The target is a BrnT family toxin, or possibly one domain of it: MFEWDEEKNRSNIRKHGVGFQTAIRIFEGAVLSWVDERAAYGETRYHSIGQIEGIVFLAVIHTDRAGRTRIISARPANRRERKRYDEEIRKRTEP

The starting binder is a nanobody, numbered sequentially along its chain: EVQLVESGGGLVQPGGSLRLSCAASGRTFNTILIGWYRQAPGKGRELVAGINIAISRTGYADSVKGRFTISRDNAKNTLYLQMNSLRPEDTAVYYCAFGDTAVGGFGPSEFDYWGQGTLVTVSS

The two are predicted to dock like this:
Amino acid sequence: MFEWDEEKNRSNIRKHGVGFQTAIRIFEGAVLSWVDERAAYGETRYHSIGQIEGIVFLAVIHTDRAGRTRIISARPANRRERKRYDEEIRKRTEP
Amino acid sequence: EVQLVESGGGLVQPGGSLRLSCAASGRTFNTILIGWYRQAPGKGRELVAGINIAISRTGYADSVKGRFTISRDNAKNTLYLQMNSLRPEDTAVYYCAFGDTAVGGFGPSEFDYWGQGTLVTVSS
Repeated sequence: MFEWDEEKNRSNIRKHGVGFQTAIRIFEGAVLSWVDERAAYGETRYHSIGQIEGIVFLAVIHTDRAGRTRIISARPANRRERKRYDEEIRKRTEP
Repeated sequence: EVQLVESGGGLVQPGGSLRLSCAASGRTFNTILIGWYRQAPGKGRELVAGINIAISRTGYADSVKGRFTISRDNAKNTLYLQMNSLRPEDTAVYYCAFGDTAVGGFGPSEFDYWGQGTLVTVSS
């Protein structure tokens, strides 16, 4: 279950060209996730990298709110993030 | 490093219940994947249940759905497995496991740290 603040969604579209409804599609496939160690006190944030339709890579910041995934921000993944995603997928799918 | 210690195993009659605990110590603030595996005599290790904390996804092996419940207590760094309606085929060594990154499901390669295991025997 996903949730977000609609004002943050609109701001994210203006800043990054990515809407949260589109961004959550990365969770339909393989998603590389880890803790964002720069998270604010009292809230753990997660960094997730995934693909939409095998073409568009997105980097999504999100947190857990009572078992729901709250989307904080989303943007196109950079080259380092795409490379890390490819390497981690390769490690887990190669014999 | 993360260290995991399971407890709560023992002998139980068929139809009974048991609650396993996994105490985690060390640098656990990076953990996003947690789970329980088991290994019956003469068999390979198999997933029992897992949680991907980052995306709030919980999974169970088909053989335990409806009988077992995985949960965690964030305040105590403790993972639990509530096992109800136990059957002789649930007899195994149960391991808890933690992972700092996750791609895909709950396969063993997703986990970085493993406990030593606790024996559960279901017998009359």

All structures here are models, and the effects on binding are predicted from their interfaces rather than measured.

What happens with F29→Y/V103→T, when F29 in CDR1 only grazes target V35 and E37, and V103 in CDR3 packs against target L32, E88, I89 and R92? The variant is predicted to bind far worse, and the start remains the running best. No reliable pose emerges. Threonine has valine's shape but brings a hydroxyl into a largely nonpolar contact, which may be costly, though the tyrosine could also be responsible.

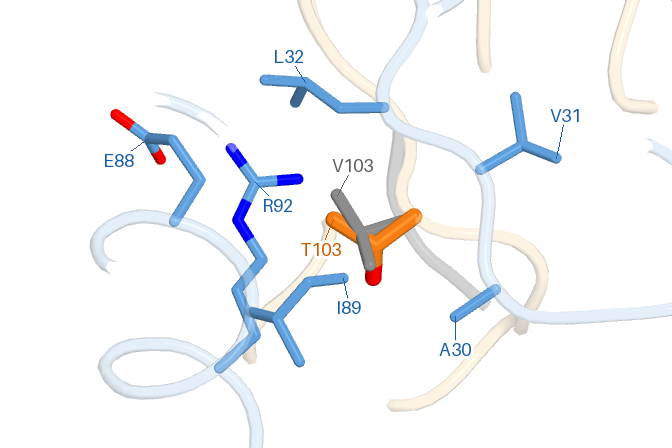
V103→T near target L32, E88, I89 and R92, with the old side chain gray, the new one orange and target residues blue. Only one of the repeated predictions is pictured each time, with dashes for its possible hydrogen bonds; the text follows the consensus of the predictions, so the two can differ.

How does I32→S fare, given that this CDR1 isoleucine rests on target S33, W34 and Y46? Predicted binding is sharply reduced, and the change is dropped. The binder cannot be placed with confidence. A small polar serine probably fails to cover the aromatic surface that isoleucine buries.

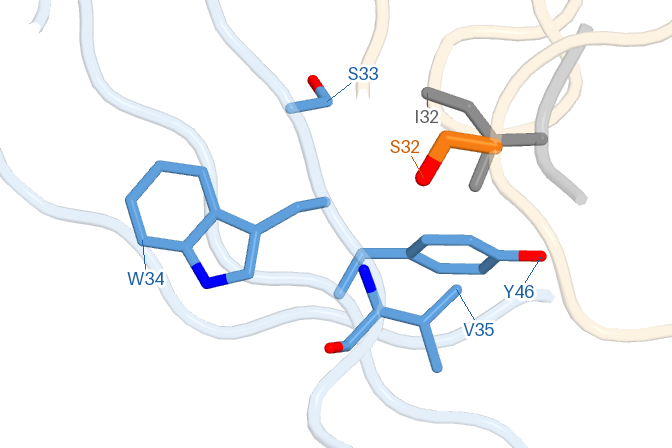
I32→S with target S33, W34, V35 and Y46.

In CDR2, A54 lies against target Y46 and hydrogen-bonds through its backbone to target H62. What does A54→V do? It is predicted to destabilize the complex severely, so alanine stays. The pose is uncertain, but with the backbone so close to the target, a branched side chain may not fit.

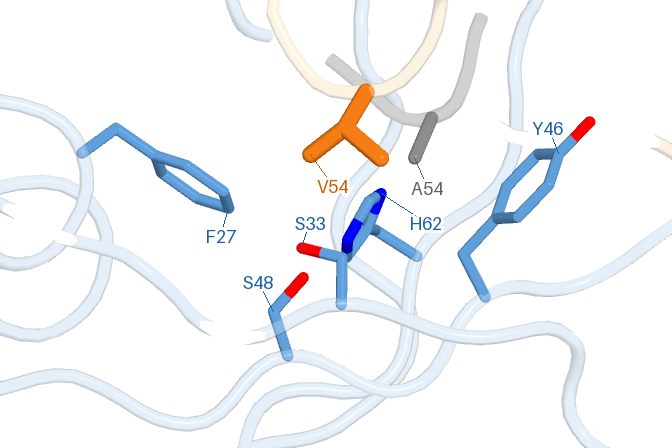
A54→V with target F27, S33, Y46, S48 and H62.

S109 in CDR3 just brushes target R92. What is the effect of S109→R? Predicted binding is improved, and this variant becomes the running best. The arginine packs against target R92 and hydrogen-bonds to the backbone of target E94. Its long stem and polar tip appear to reach partners that serine cannot, despite the neighboring positive charge.

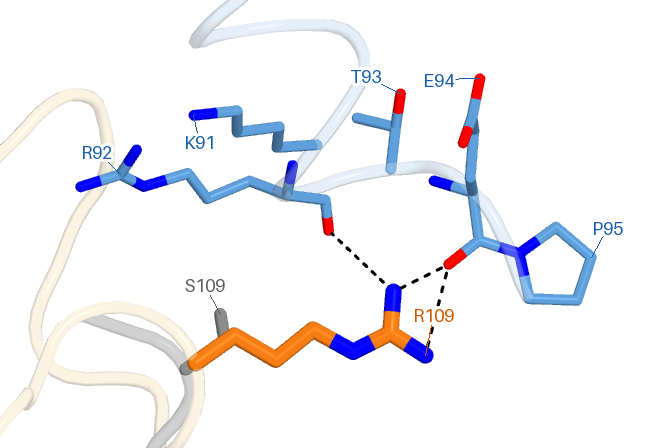
S109→R beside target K91 through P95.

What about F29→L/R109→Y, which replaces a phenylalanine grazing target V35 and the arginine engaging target R92 and E94? The pair is inferior by the score and is set aside. L29 still grazes target V35, while Y109 hardly meets target R92 and makes no bond to E94. A rigid ring may be a poor substitute for flexible arginine, though this variant alone cannot separate the changes.

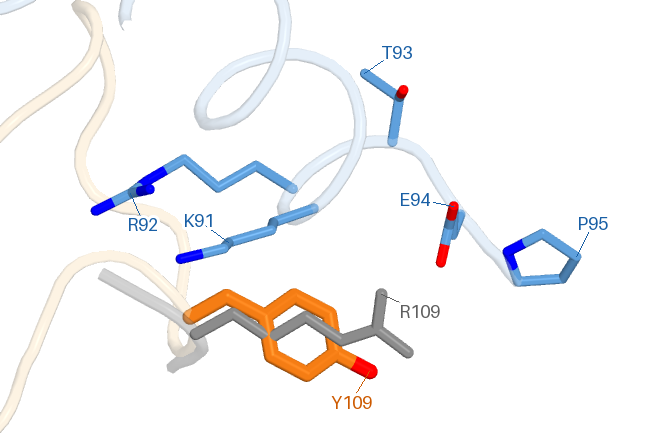
R109→Y beside target K91 through P95.

T31 in CDR1 makes only glancing contact with target V35. How does T31→N compare? It brings a predicted loss, so threonine stays. N31 touches the target just as lightly. Elsewhere, binder S56 gains contact with target G67 and binder R72 forms a salt bridge with target D64, while binder R109 stops packing on target R92. These mixed shifts do not clearly explain the result.

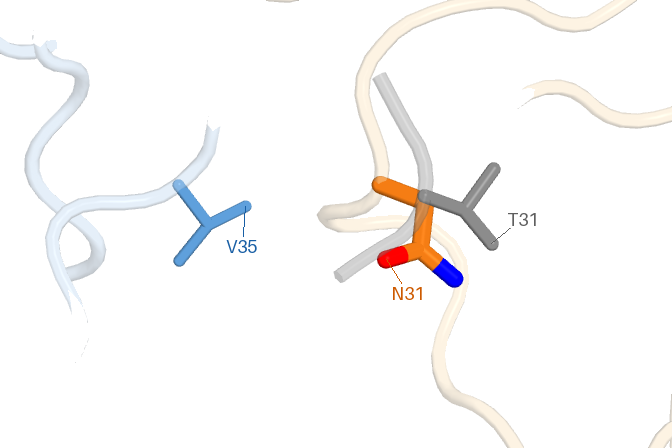
T31→N with target V35.

What does F29→L do alone, at a position that only skims target V35? Predicted binding is essentially unchanged, and the running best keeps F29. Leucine makes the same faint contact, so the aromatic ring seems dispensable. This points to R109→Y as the likely source of the earlier pair's loss.

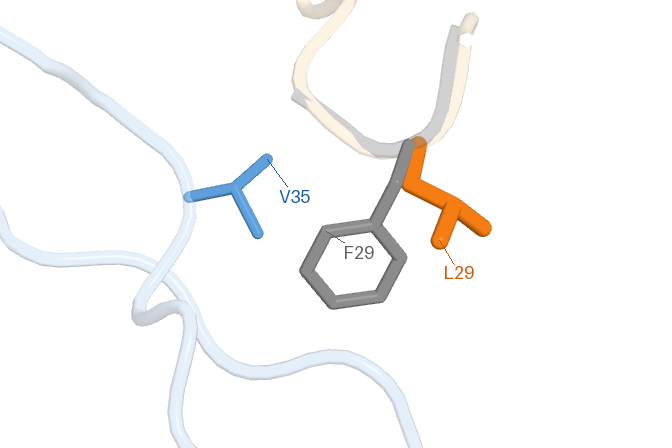
F29→L with target V35.

I53 in CDR2 lightly touches target Y46, and R109 holds target R92 and E94. How does I53→T/R109→A turn out? It is predicted to bind worse and is not kept. T53 grazes target Y46 and D64, and binder S56 gains packing on target G67. A109 still packs on target R92 but cannot bond to E94 through its side chain, a plausible cost that is not isolated from the change at 53.

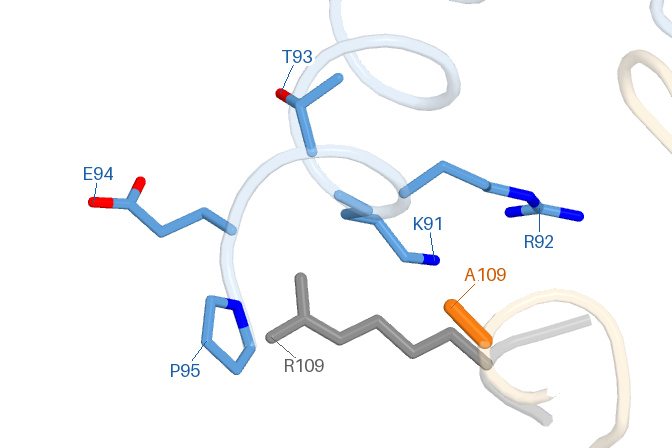
R109→A beside target K91 through P95.

And T31→G/R109→I, which exchanges the threonine near target V35 and the same arginine at target R92 and E94? Predicted binding is reduced, leaving the running best as it is. G31 skims target V35 and Y46, and I109 only brushes target K91 and R92, with no bond to E94. Binder N30 gains packing on target T44, but binder T101 loses its hydrogen bond to target R92. A weaker hold around that arginine may matter, although either change could contribute.

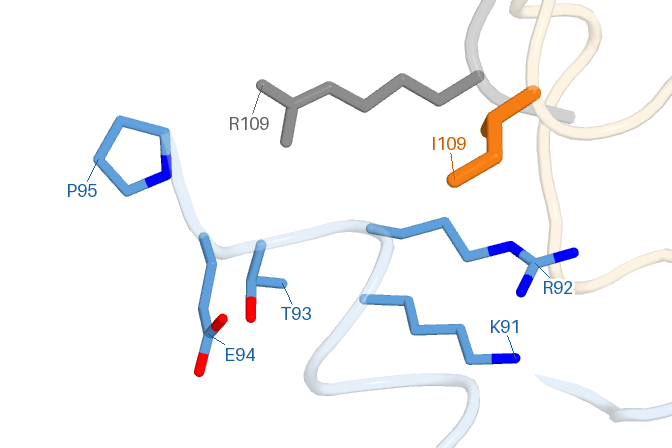
R109→I beside target K91 through P95.

T101 in CDR3 hydrogen-bonds to target R92. What follows from T101→V, which swaps its hydroxyl for a methyl group? The variant is superior by the score and becomes the running best. V101 packs against target L32 and R92, suggesting that nonpolar contact is worth more here than the hydrogen bond.

Nearby contacts also rearrange. Binder R109 now packs on target E94, binder V103 leaves target L32, and binder E110 trades its packing and salt bridge with target R92 for a backbone hydrogen bond. In CDR2, S56 gains packing on target G67.

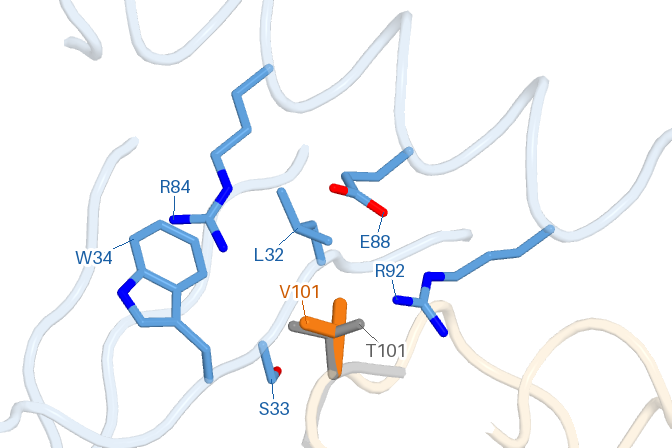
T101→V with target L32, S33, W34, R84, E88 and R92.

A54 and I55 in CDR2 pack against target Y46 and F27, respectively. What does A54→F/I55→S do? The result is a large predicted loss, and both changes are discarded. The model finds no convincing pose. Phenylalanine may crowd position 54, as valine seemed to, and serine may leave target F27 uncovered, but their effects cannot be separated.

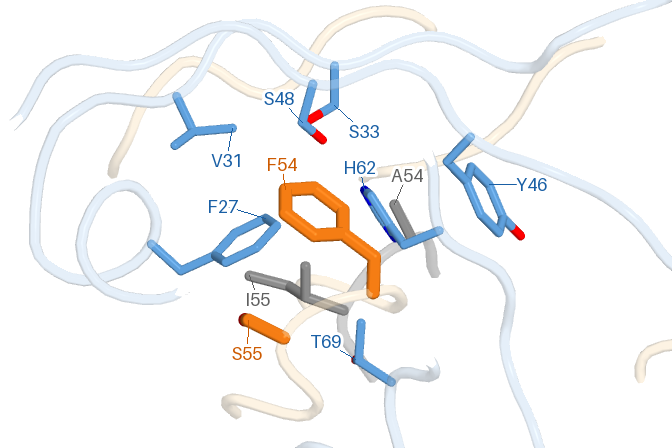
A54→F/I55→S with target residues including F27, Y46 and H62.

F29 grazes target V35, while A102 in CDR3 makes a backbone-to-backbone hydrogen bond with target S33. How does F29→S/A102→S fare? It is predicted to stabilize the complex, and both serines enter the running best. Each keeps its predecessor's contact, while binder I32 loses packing on target W34 and binder E110 loses its backbone bond to target R92. The contacts do not explain the gain, and neither change can be credited alone.

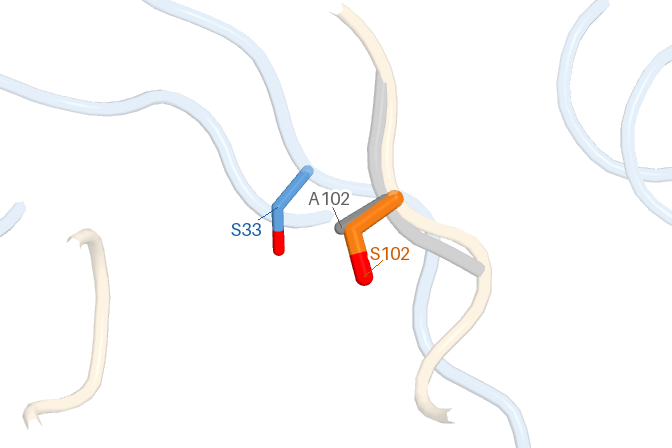
A102→S with target S33.

Does S29→G matter, with the serine making only slight contact with target V35? The two designs are about level by the score, so serine stays. Glycine remains at the fringe of target V35, suggesting that the interface depends little on this side chain.

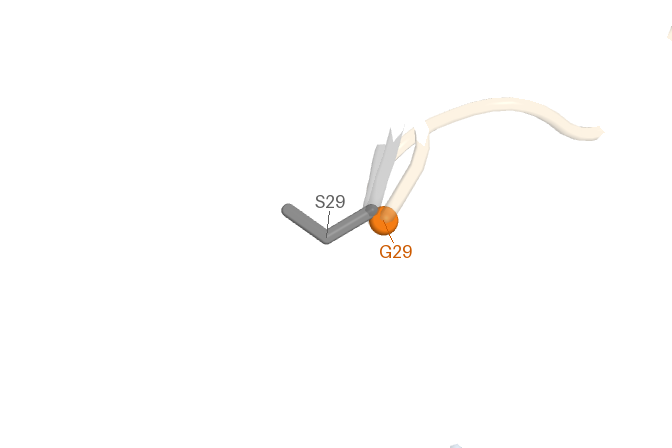
S29→G, with no target residue near enough to be drawn.

What comes of I55→W/V101→W, where I55 rests on target F27 and V101 on target R92? Predicted binding is greatly reduced, and the variant is rejected. W55 packs on target F27 and V31 and hydrogen-bonds to target S33, while W101 spreads over target L32, W34, R84 and R92. However, binder V103 loses target E88, and binder G104 loses its backbone bond with target V31. One or both bulky rings may push CDR3 out of its close fit, so broader contact need not mean better predicted binding.

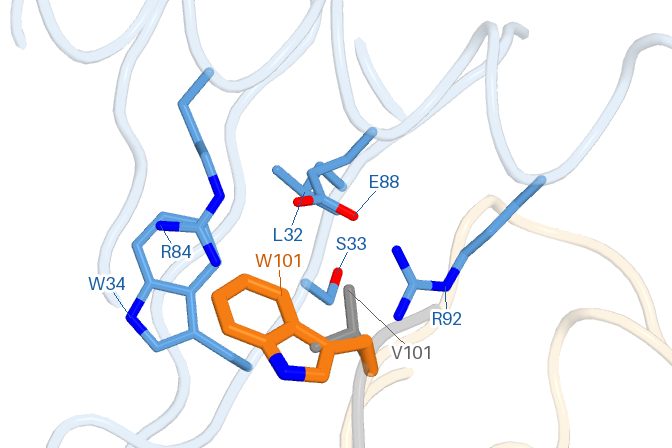
V101→W with target L32, S33, W34, R84, E88 and R92.

I32 now packs on target S33 and Y46, while S56 in CDR2 hydrogen-bonds to target D64 and both packs on and bonds to target G67. What is the effect of I32→V/S56→N? The pair is predicted to bind better and becomes the running best. V32 packs on target W34 and Y46, and N56 keeps the bond to target D64 without the G67 contacts. Binder E110 regains its backbone bond to target R92, while binder A54 loses its own to target H62. Unlike serine, valine preserves a nonpolar surface at 32 and may sit well against the aromatic rings, but the gain could come from either change.

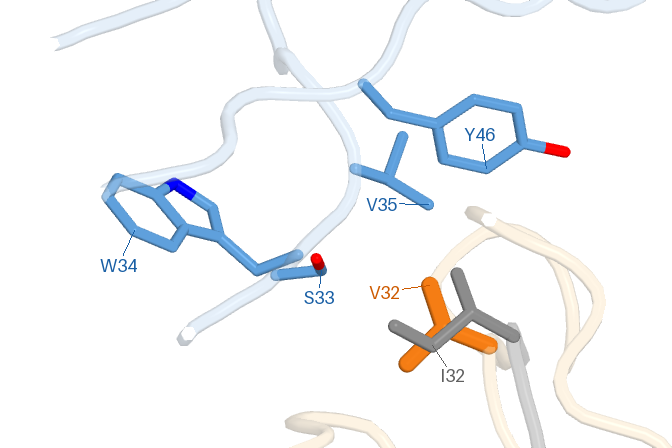
I32→V with target S33, W34, V35 and Y46.

How does A54→P/E110→A compare, with A54 against target Y46 and E110 bonded through its backbone to target R92? There is no clear predicted gain or loss, and the running best stands. P54 packs on target S33 and Y46, A110 keeps the backbone bond, and binder R109 loses packing on target E94. Proline's compact ring apparently fits where valine does not, and a backbone bond needs no glutamate, although the changes could offset each other.

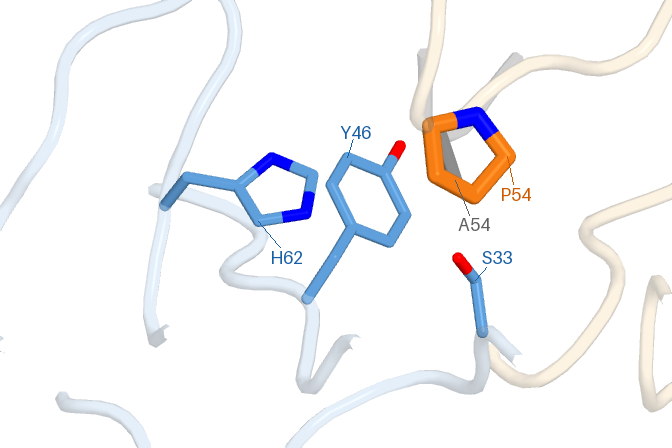
A54→P with target S33, Y46 and H62.

G107 in CDR3 has no lasting contact with the target. What does G107→R do? It is inferior by the score, so glycine stays. R107 hydrogen-bonds to the backbone of target T93, and binder R109 gains a bond to the backbone of target K91. These additions do not explain the loss. The loop may need glycine's flexibility, or extra positive charge may be unwelcome near target K91 and R92.

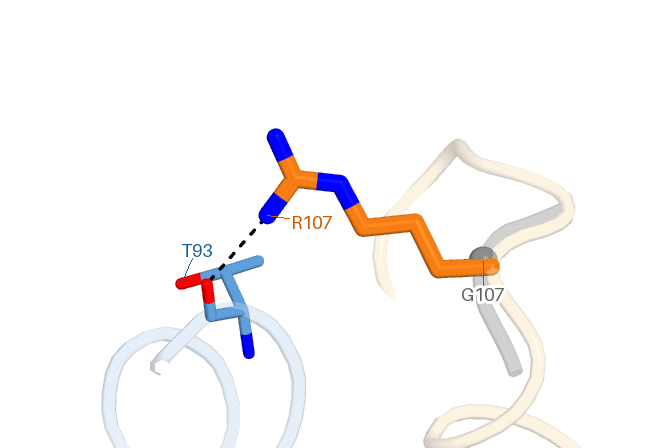
G107→R with target T93.

The best design overall carries F29→S/I32→V/S56→N/T101→V/A102→S/S109→R. It is predicted to bind far better than the start, and its interface is modelled with confidence: EVQLVESGGGLVQPGGSLRLSCAASGRTSNTVLIGWYRQAPGKGRELVAGINIAINRTGYADSVKGRFTISRDNAKNTLYLQMNSLRPEDTAVYYCAFGDVSVGGFGPREFDYWGQGTLVTVSS

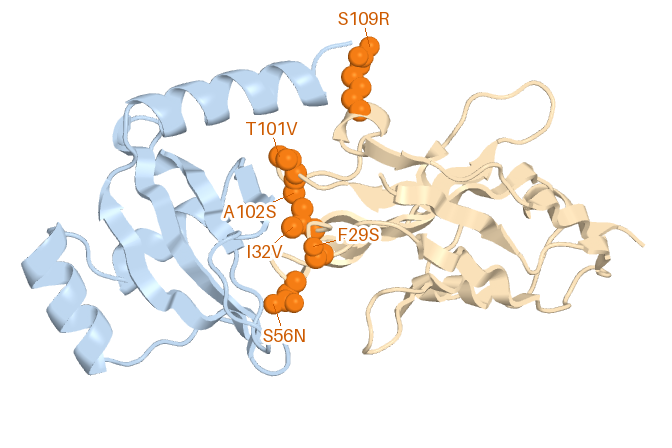
The final complex, with the target pale blue, the binder pale orange and side chains that differ from the start as orange spheres.

For this target, the predictions favor modestly sized nonpolar side chains on its aromatic residues: binder V32 on target W34 and Y46, a compact alanine or perhaps proline at 54 on Y46, and I55 on target F27. Beside these, binder N56 hydrogen-bonds to target D64, and binder R57 to the backbone of target F27.

In CDR3, the predictions favor surrounding target R92. Binder V101 and V103 pack against it, with V103 also covering target E88 and I89, while binder D112 supplies a salt bridge. Arginine is preferred at binder position 109, where it packs on target R92 and bonds to the backbone of target E94 and P95. Binder positions 102 and 110 bond through their backbones to target S33 and R92, and position 29 tolerates varied side chains.

The predictions argue against serine at binder position 32, valine at 54, asparagine at 31 and arginine at 107. On the weaker evidence of paired changes, they also discourage replacing R109, making 55 or 103 small and polar, and putting large aromatic rings at 54, 55 or 101.